# A helical minibinder against an Algoriphagus receiver domain

The surface covered by this binder ran from the target's C-terminal helix and tail across a neighbouring strand to a second helix. The target was a response regulator receiver domain-containing protein from Algoriphagus, and the binder was an 85-residue minibinder that lay against it mainly through helices 1 and 2.

Target sequence: MGHIHILLVEDNEGDILLMNEALLKRPSVKKVSIAKNGQDGIDFVNKEKSFQAAETPDLIILDINLPLKNGYEVLKALKGSEKTRMIPIIVFTTSSTIKDVDKSYEALANLFVSKPSNIEEIEQAVDSLERFWTGLIKLHSNPD

Starting binder: MTNKERLEMTIDHAKDLKEKYETNPEKRDFYFLQYRTALKGAIFRIKQVKEEVEKEKDKDEEFIKNMDEALEILEKLLEELEKDQ

Folding the sequences together gives this model.
Amino acid sequence: MGHIHILLVEDNEGDILLMNEALLKRPSVKKVSIAKNGQDGIDFVNKEKSFQAAETPDLIILDINLPLKNGYEVLKALKGSEKTRMIPIIVFTTSSTIKDVDKSYEALANLFVSKPSNIEEIEQAVDSLERFWTGLIKLHSNPD
Amino acid sequence: MTNKERLEMTIDHAKDLKEKYETNPEKRDFYFLQYRTALKGAIFRIKQVKEEVEKEKDKDEEFIKNMDEALEILEKLLEELEKDQ
């Protein structure tokens, strides 16, 4: 079966449902975990608070527009820590201009993707992301 | 899938994003961001893996060579993209 564990950091229940369903259809995906706000995403990756038993994700998909702690703060926190900076982060953003993205945060994400707004766009986004994680994430993985 | 094939897939993905950037001027800012970020992410990840491989007792010299070749291609693509700005 699949061997990629994805952490989806997203607060919108409809988007969570559709994205989770699309990701789990992929043969490369073992598991999708959900964090519904930025702080939960950070705690999940750091295995803190209620997430002490969490498995480290191979990939993070992060909505930049989150409640409580916005996605840029999440990106900075995870890439600022030596233990978690290695985890690839794909950012969903509604911004289409470079002026809206602070250049210091732009350098921290592995990929920025326009957030899909319907099922067709979700499927296309997941197809594109699967090509990314199949190549880069698994580079030099242990054979099992 | 071999490590060499994964590097080739990464290069192919970057070239697909380059094509989207070049053929969609109405969405230039969007595809610029997507392509640039993908290039930077790939370069970062490959350098990260190369550092780990270089620390290994029986380091794989062919894999290191293949990663260096991939880095050369990706870094040239990034340089070209940033000059187009």

Every complex described here was modelled, and every binding outcome was predicted rather than measured. Each trial changed the best design so far, called the incumbent.

## Helix 2 and the start of helix 1

Trial 1 made Asp29His and Gly41His in binder helix 2. Asp29 had no stable contact, and Gly41 only grazed target Asn110. Predicted affinity decreased sharply. The variant had no reliable pose, so neither histidine could be singled out.

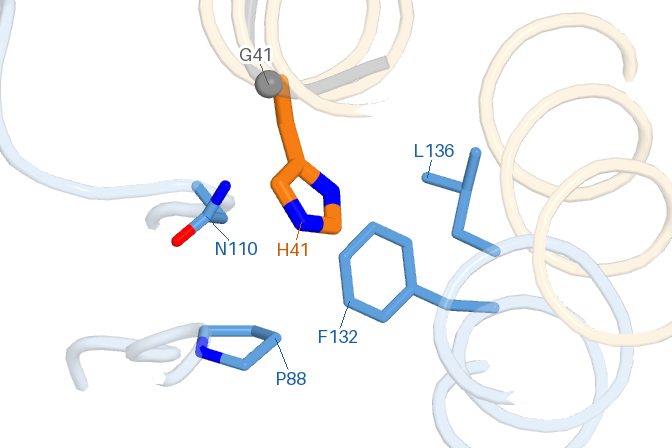
Gly41His overlaid on the earlier pose near target Pro88, Asn110, Phe132 and Leu136, with the old side chain gray, the new one orange and target residues blue. These views use one predicted model apiece and draw its polar contacts as dashes; only those that persist from model to model count as bonds in the text.

Trial 2 combined Arg6Met, Phe30Glu and Leu33Arg. Arg6, in helix 1, had hydrogen-bonded to the backbone of target Thr134 and lain against Gly135, Lys138 and Leu139. In helix 2, Phe30 had touched target Ser114, and Leu33 target Glu106 and Phe112. The variant came out far behind in the prediction. Its placement was uncertain, but charging two nonpolar contact residues while removing a hydrogen-bond donor was plausibly costly.

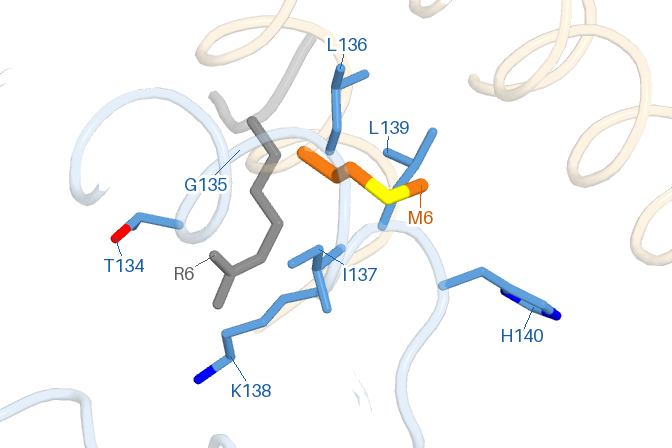
Arg6Met overlaid on the earlier pose beside target Thr134 through His140.

Trial 3 again included Arg6Met, now with Gln34Phe and Thr37Leu in helix 2. Gln34 had skimmed the target strand from Leu111 to Val113, and Thr37 had rested on target Phe112. This design underperformed in silico. Without a dependable pose, the repeated loss of arginine was only a suspect.

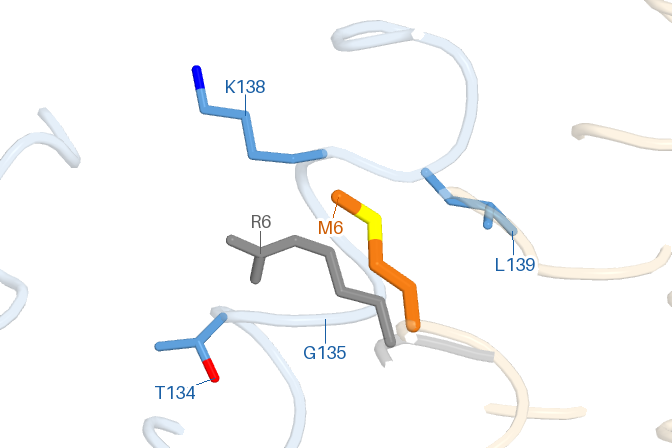
Arg6Met with target Thr134, Gly135, Lys138 and Leu139.

Trial 4 made Thr37Trp and Gln48Val, replacing helix 2 residues that touched target Phe112 and Met86, respectively. Predicted affinity was essentially unchanged, and the starting design stayed. Trp37 reached target Ile98, Phe112 and Val113, but Val48 made no lasting contact, and binder His13 and Leu33 lost some packing. Gains and losses may have cancelled.

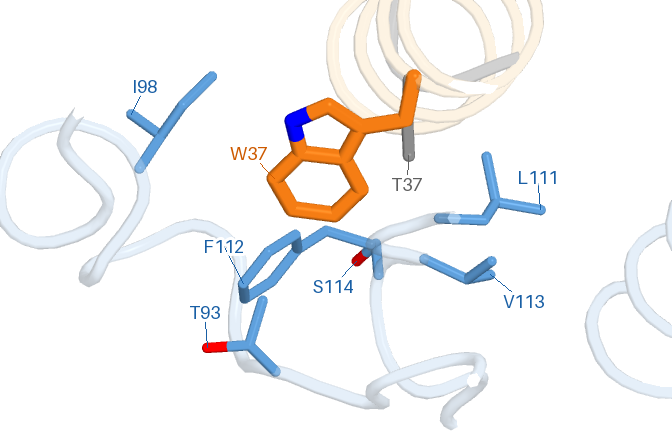
Thr37Trp among target Ile98, Phe112 and Val113, with the old binder overlaid on the new pose.

## Around target Phe132 and Leu136

Trial 5 introduced His13Phe, Asp29Glu and Gly41Tyr. His13, in helix 1, had leaned on target Phe132, while Asp29 and Gly41 had contributed little contact. Predicted affinity increased greatly, and this became the incumbent.

The pose shifted. Phe13 met target Leu111, Ser128, Arg131 and Phe132, Tyr41 covered target Asn110, Phe132 and Leu136, and Glu29 just brushed target Lys99. The two rings probably buried more nonpolar surface, though no change was isolated. Histidine at 41 had been part of a poorer prediction, so simply adding a ring there was no guarantee.

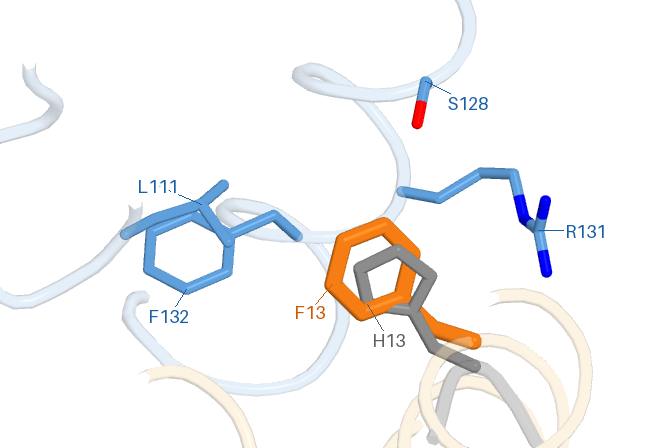
His13Phe with target Leu111, Ser128, Arg131 and Phe132.

Trial 6 tested Arg45Tyr alone. This helix 2 arginine had packed against target Leu136 and hydrogen-bonded to the backbone of Leu136, Ile137 and Leu139. The change underperformed badly in silico. No convincing pose emerged. Arginine can donate hydrogen bonds to several exposed carbonyls where a helix ends, an arrangement tyrosine probably could not reproduce.

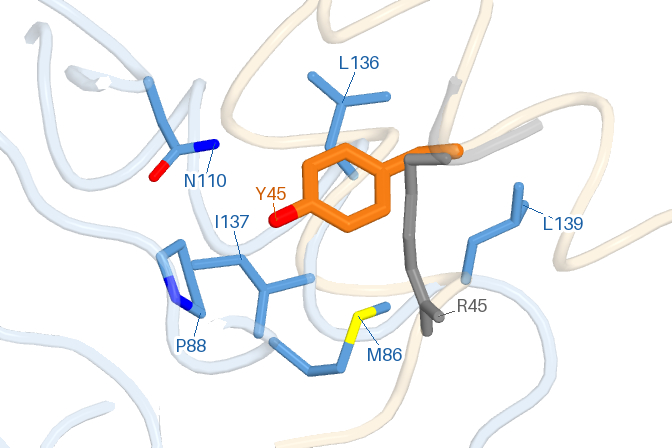
Arg45Tyr overlaid on the earlier pose near target Leu136, Ile137 and Leu139.

Trial 7 made Ala42Leu, enlarging a helix 2 residue that sat against target Leu136. The prediction came out about level, and the change was not kept. Leu42 also reached target Phe132, but binder Thr10 and Arg45 lost packing and a hydrogen bond, respectively, to target Leu136. The extra bulk seemed to displace about as much as it added.

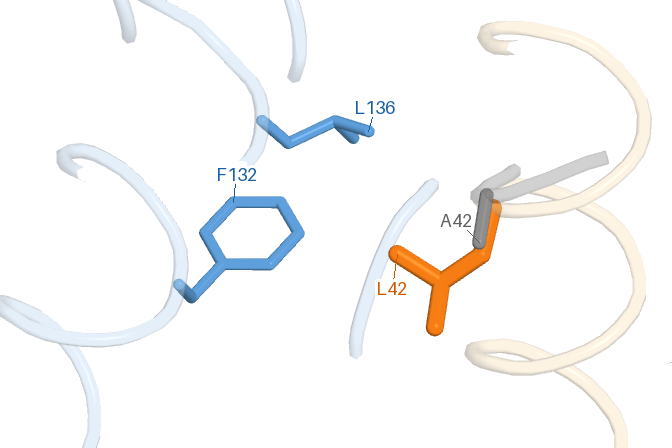
Ala42Leu with target Phe132 and Leu136.

Trial 8 paired Thr37Ile with Ala38Asn in helix 2. Thr37 had contacted target Phe112, and Ala38 had grazed target Asn110 and Leu111. Predicted affinity held roughly steady, leaving the incumbent in place. Ile37 spread onto target Glu106 and Asn110, Asn38 made only glancing contacts, and binder Phe30 lost target Phe112. Again, packing appeared to be traded.

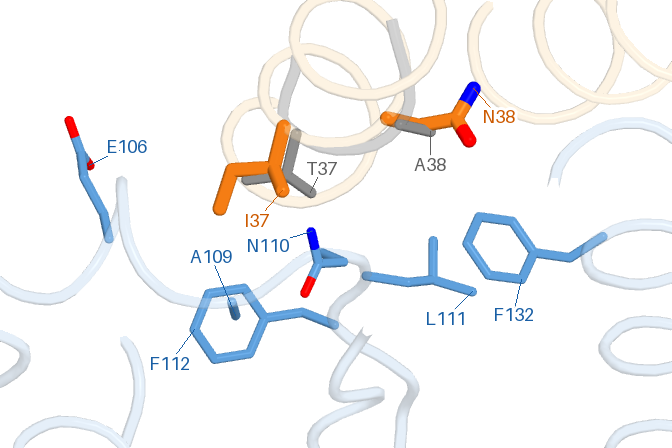
Thr37Ile and Ala38Asn near target Glu106, Asn110, Leu111, Phe112 and Phe132.

Trial 9 made Arg36His, Arg45Asp and Glu52Gln along helix 2. Arg36 had formed a salt bridge with target Glu106, Arg45 had held the target backbone around Leu136, and Glu52 had lightly touched target His140. Predicted affinity decreased steeply. The pose was unresolved, but aspartate cannot donate hydrogen bonds to carbonyls as arginine does, and the salt bridge was probably forfeited too.

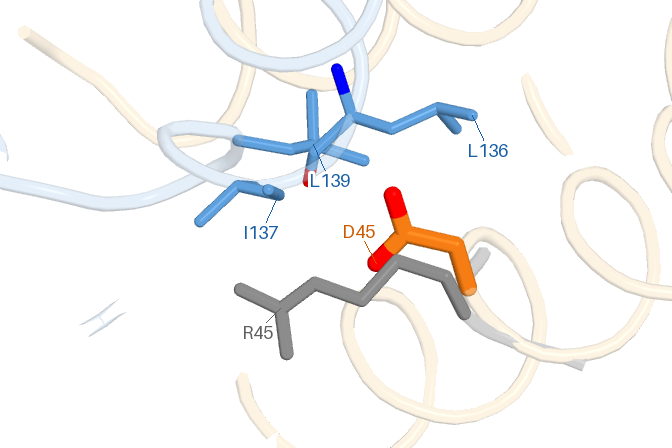
Arg45Asp overlaid on the earlier pose beside target Leu136, Ile137 and Leu139.

## The target's tail and the middle of the interface

Trial 10 tested Arg6Asn alone. Besides its earlier contacts, Arg6 now formed a salt bridge with target Asp144. The variant came out behind in the prediction. Asn6 retained only packing against target Gly135, suggesting that arginine's reach and charge mattered here.

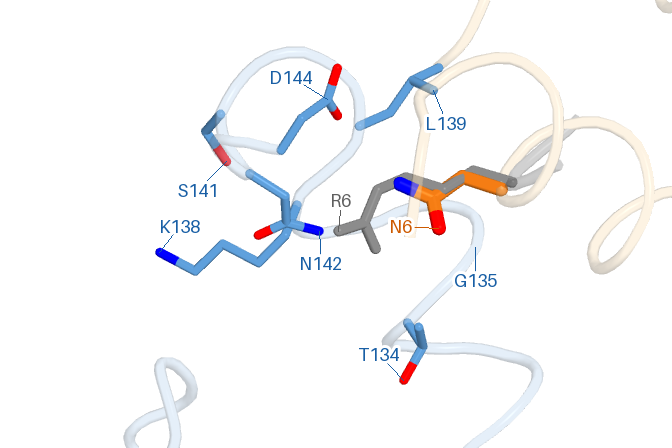
Arg6Asn with target Thr134, Gly135, Lys138, Leu139 and Asp144.

Trial 11 made Ala38Tyr, at the helix 2 position that only skirted target Asn110 and Leu111. This design outperformed the incumbent in silico and replaced it. Tyr38 packed against target Leu111, Phe132 and Leu136, although binder Phe13 gave up its contact with Leu111. The ring probably filled nonpolar space that alanine, and the asparagine tried earlier, had left open.

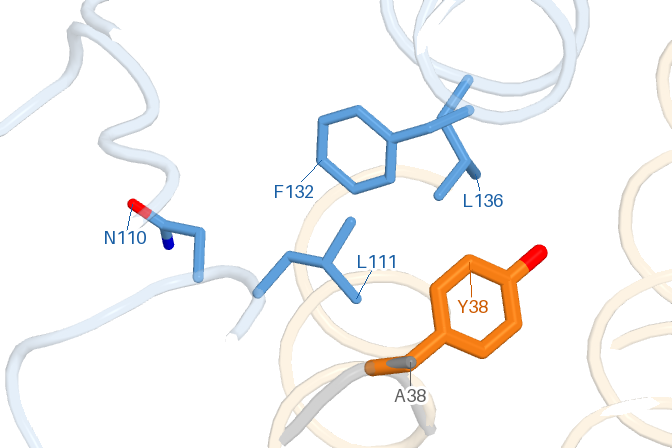
Ala38Tyr with target Asn110, Leu111, Phe132 and Leu136.

Trial 12 combined Arg6Gln, Phe30Leu and Glu56Phe. Arg6 had held the target's helix end and Asp144, Phe30 had covered target Thr93 and Phe112 through Ser114, and Glu56, in a binder loop, had hydrogen-bonded to target His140. Predicted affinity decreased. Gln6 bonded to the target backbone but lacked the salt bridge, Leu30 touched just target Ile98 and Ser114, and Phe56 found no steady partner. Any of these losses could have contributed.

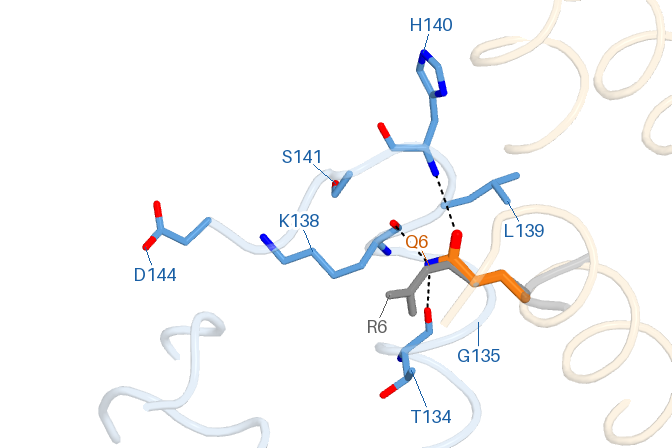
Arg6Gln with target Thr134, Lys138, His140 and Asp144.

## The polar rim and helix 1

Trial 13 made Asp16Glu in helix 1 and Arg36Val in helix 2. The old residues had formed salt bridges with target Arg131 and Glu106, respectively. The pair underperformed in silico. Glu16 kept its bridge while Val36 lost contact, making the missing arginine the likelier cause.

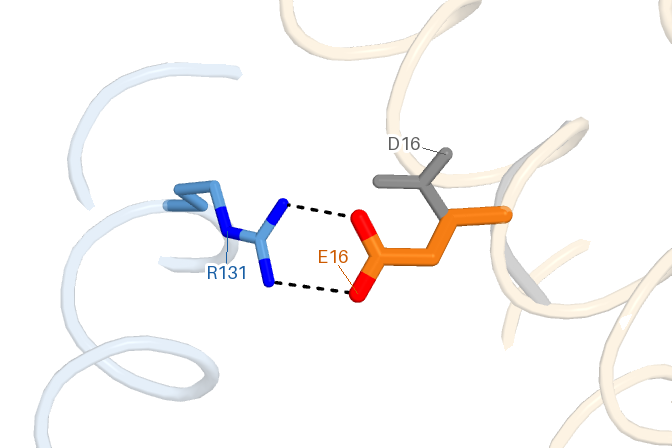
Asp16Glu beside target Arg131.

Trial 14 joined Arg6Asn to Phe44His. Arg6 had reached along the target's tail, and Phe44, in helix 2, had rested against target Met86. This variant fell far behind in the prediction. Asn6 again touched only target Gly135, and His44 had no persistent contact. Losing the nonpolar contact may have compounded the cost already seen for Arg6Asn.

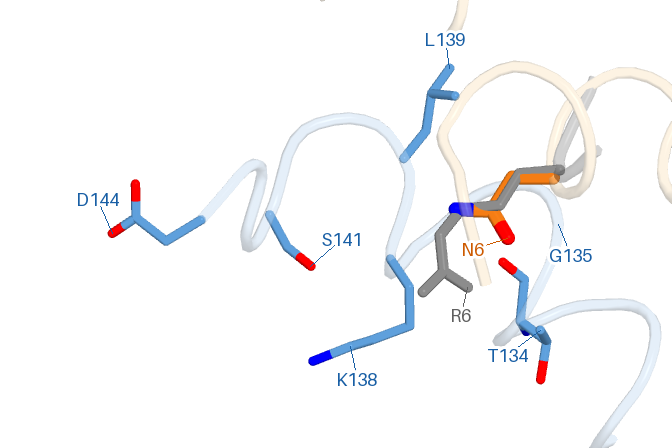
Arg6Asn near target Thr134, Gly135, Lys138, Leu139 and Asp144.

Trial 15 tested Asp12Phe, at a helix 1 position that scarcely met target Arg131. Predicted affinity decreased by a wide margin. Phe12 made no stable contact, and binder Met1 and Ile46 lost packing against target Thr134 and Leu136, respectively. An exposed ring and a lost negative charge may both have hurt, but the contacts did not explain so large a drop.

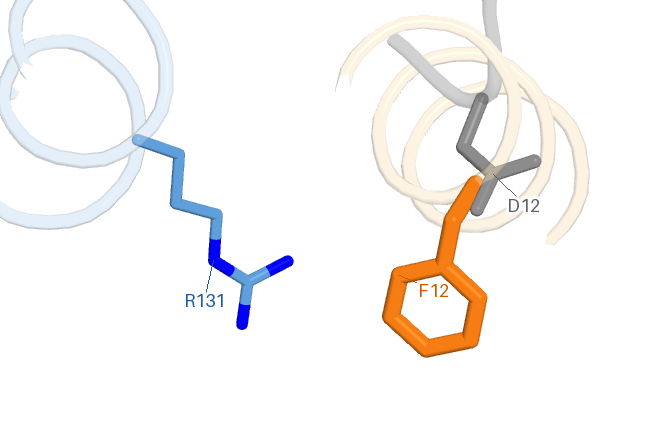
Asp12Phe beside target Arg131.

Trial 16 made Met1Asn at the binder's N-terminus and Met9Ile in helix 1. Both methionines had touched target Thr134, and Met9 also target Arg131. The variant came out ahead in the prediction and became the incumbent. Ile9 kept those contacts and added target Gly135, while Asn1 only brushed the target. Binder Arg6 exchanged its bond to target Thr134 for backbone bonds to Lys138, Ser141 and Asn142. A closer fit along the tail may have helped, though neither change could be credited alone.

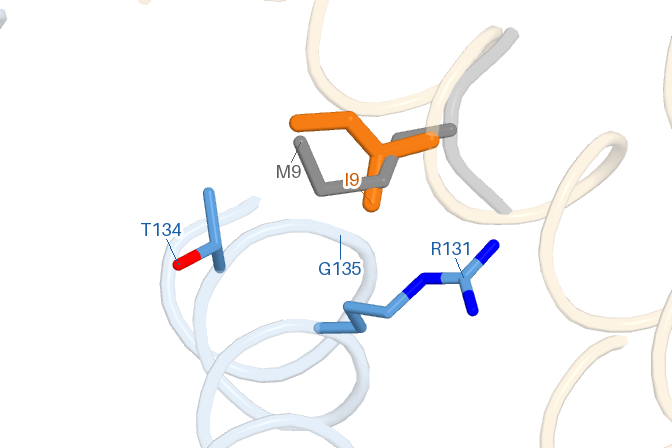
Met9Ile with target Arg131, Thr134 and Gly135.

## The whole interface

The design from trial 16 was the overall best, far ahead of the start in the prediction and with a confidently modelled interface. It carried Met1Asn, Met9Ile, His13Phe, Asp29Glu, Ala38Tyr and Gly41Tyr.

Final binder: NTNKERLEITIDFAKDLKEKYETNPEKREFYFLQYRTYLKYAIFRIKQVKEEVEKEKDKDEEFIKNMDEALEILEKLLEELEKDQ

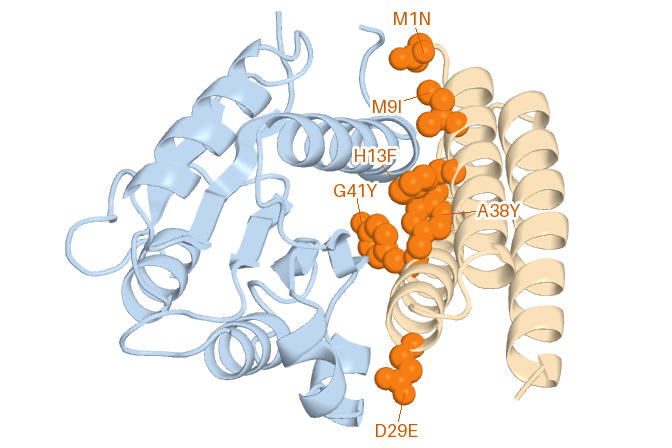
The final complex, with the target pale blue, the binder pale orange and side chains that differ from the start as orange spheres.

The predictions favored aromatic side chains around target Phe132 and Leu136. Binder Tyr38 had the most direct support, while Phe13 and Tyr41 arrived together. Nonpolar binder residues also covered the flanks: Ile9 on the target's C-terminal helix, Phe30 and Leu33 by target Ile98 and Phe112, and Phe44 on target Met86.

Around that core, the predictions favored arginine at binder positions 6 and 45, where it could hydrogen-bond to the target's helix end and tail. They also favored keeping the salt bridges, from binder Arg6 to target Asp144 and probably from binder Arg36 to target Glu106, while binder Asp16 paired with target Arg131 in the best design.

Extra bulk at binder positions 37 and 42 brought no predicted gain in the variants tried. The changes to avoid, on these predictions, were replacing those arginines, placing phenylalanine at position 12 and, less certainly, making the nonpolar contact residues polar or charged.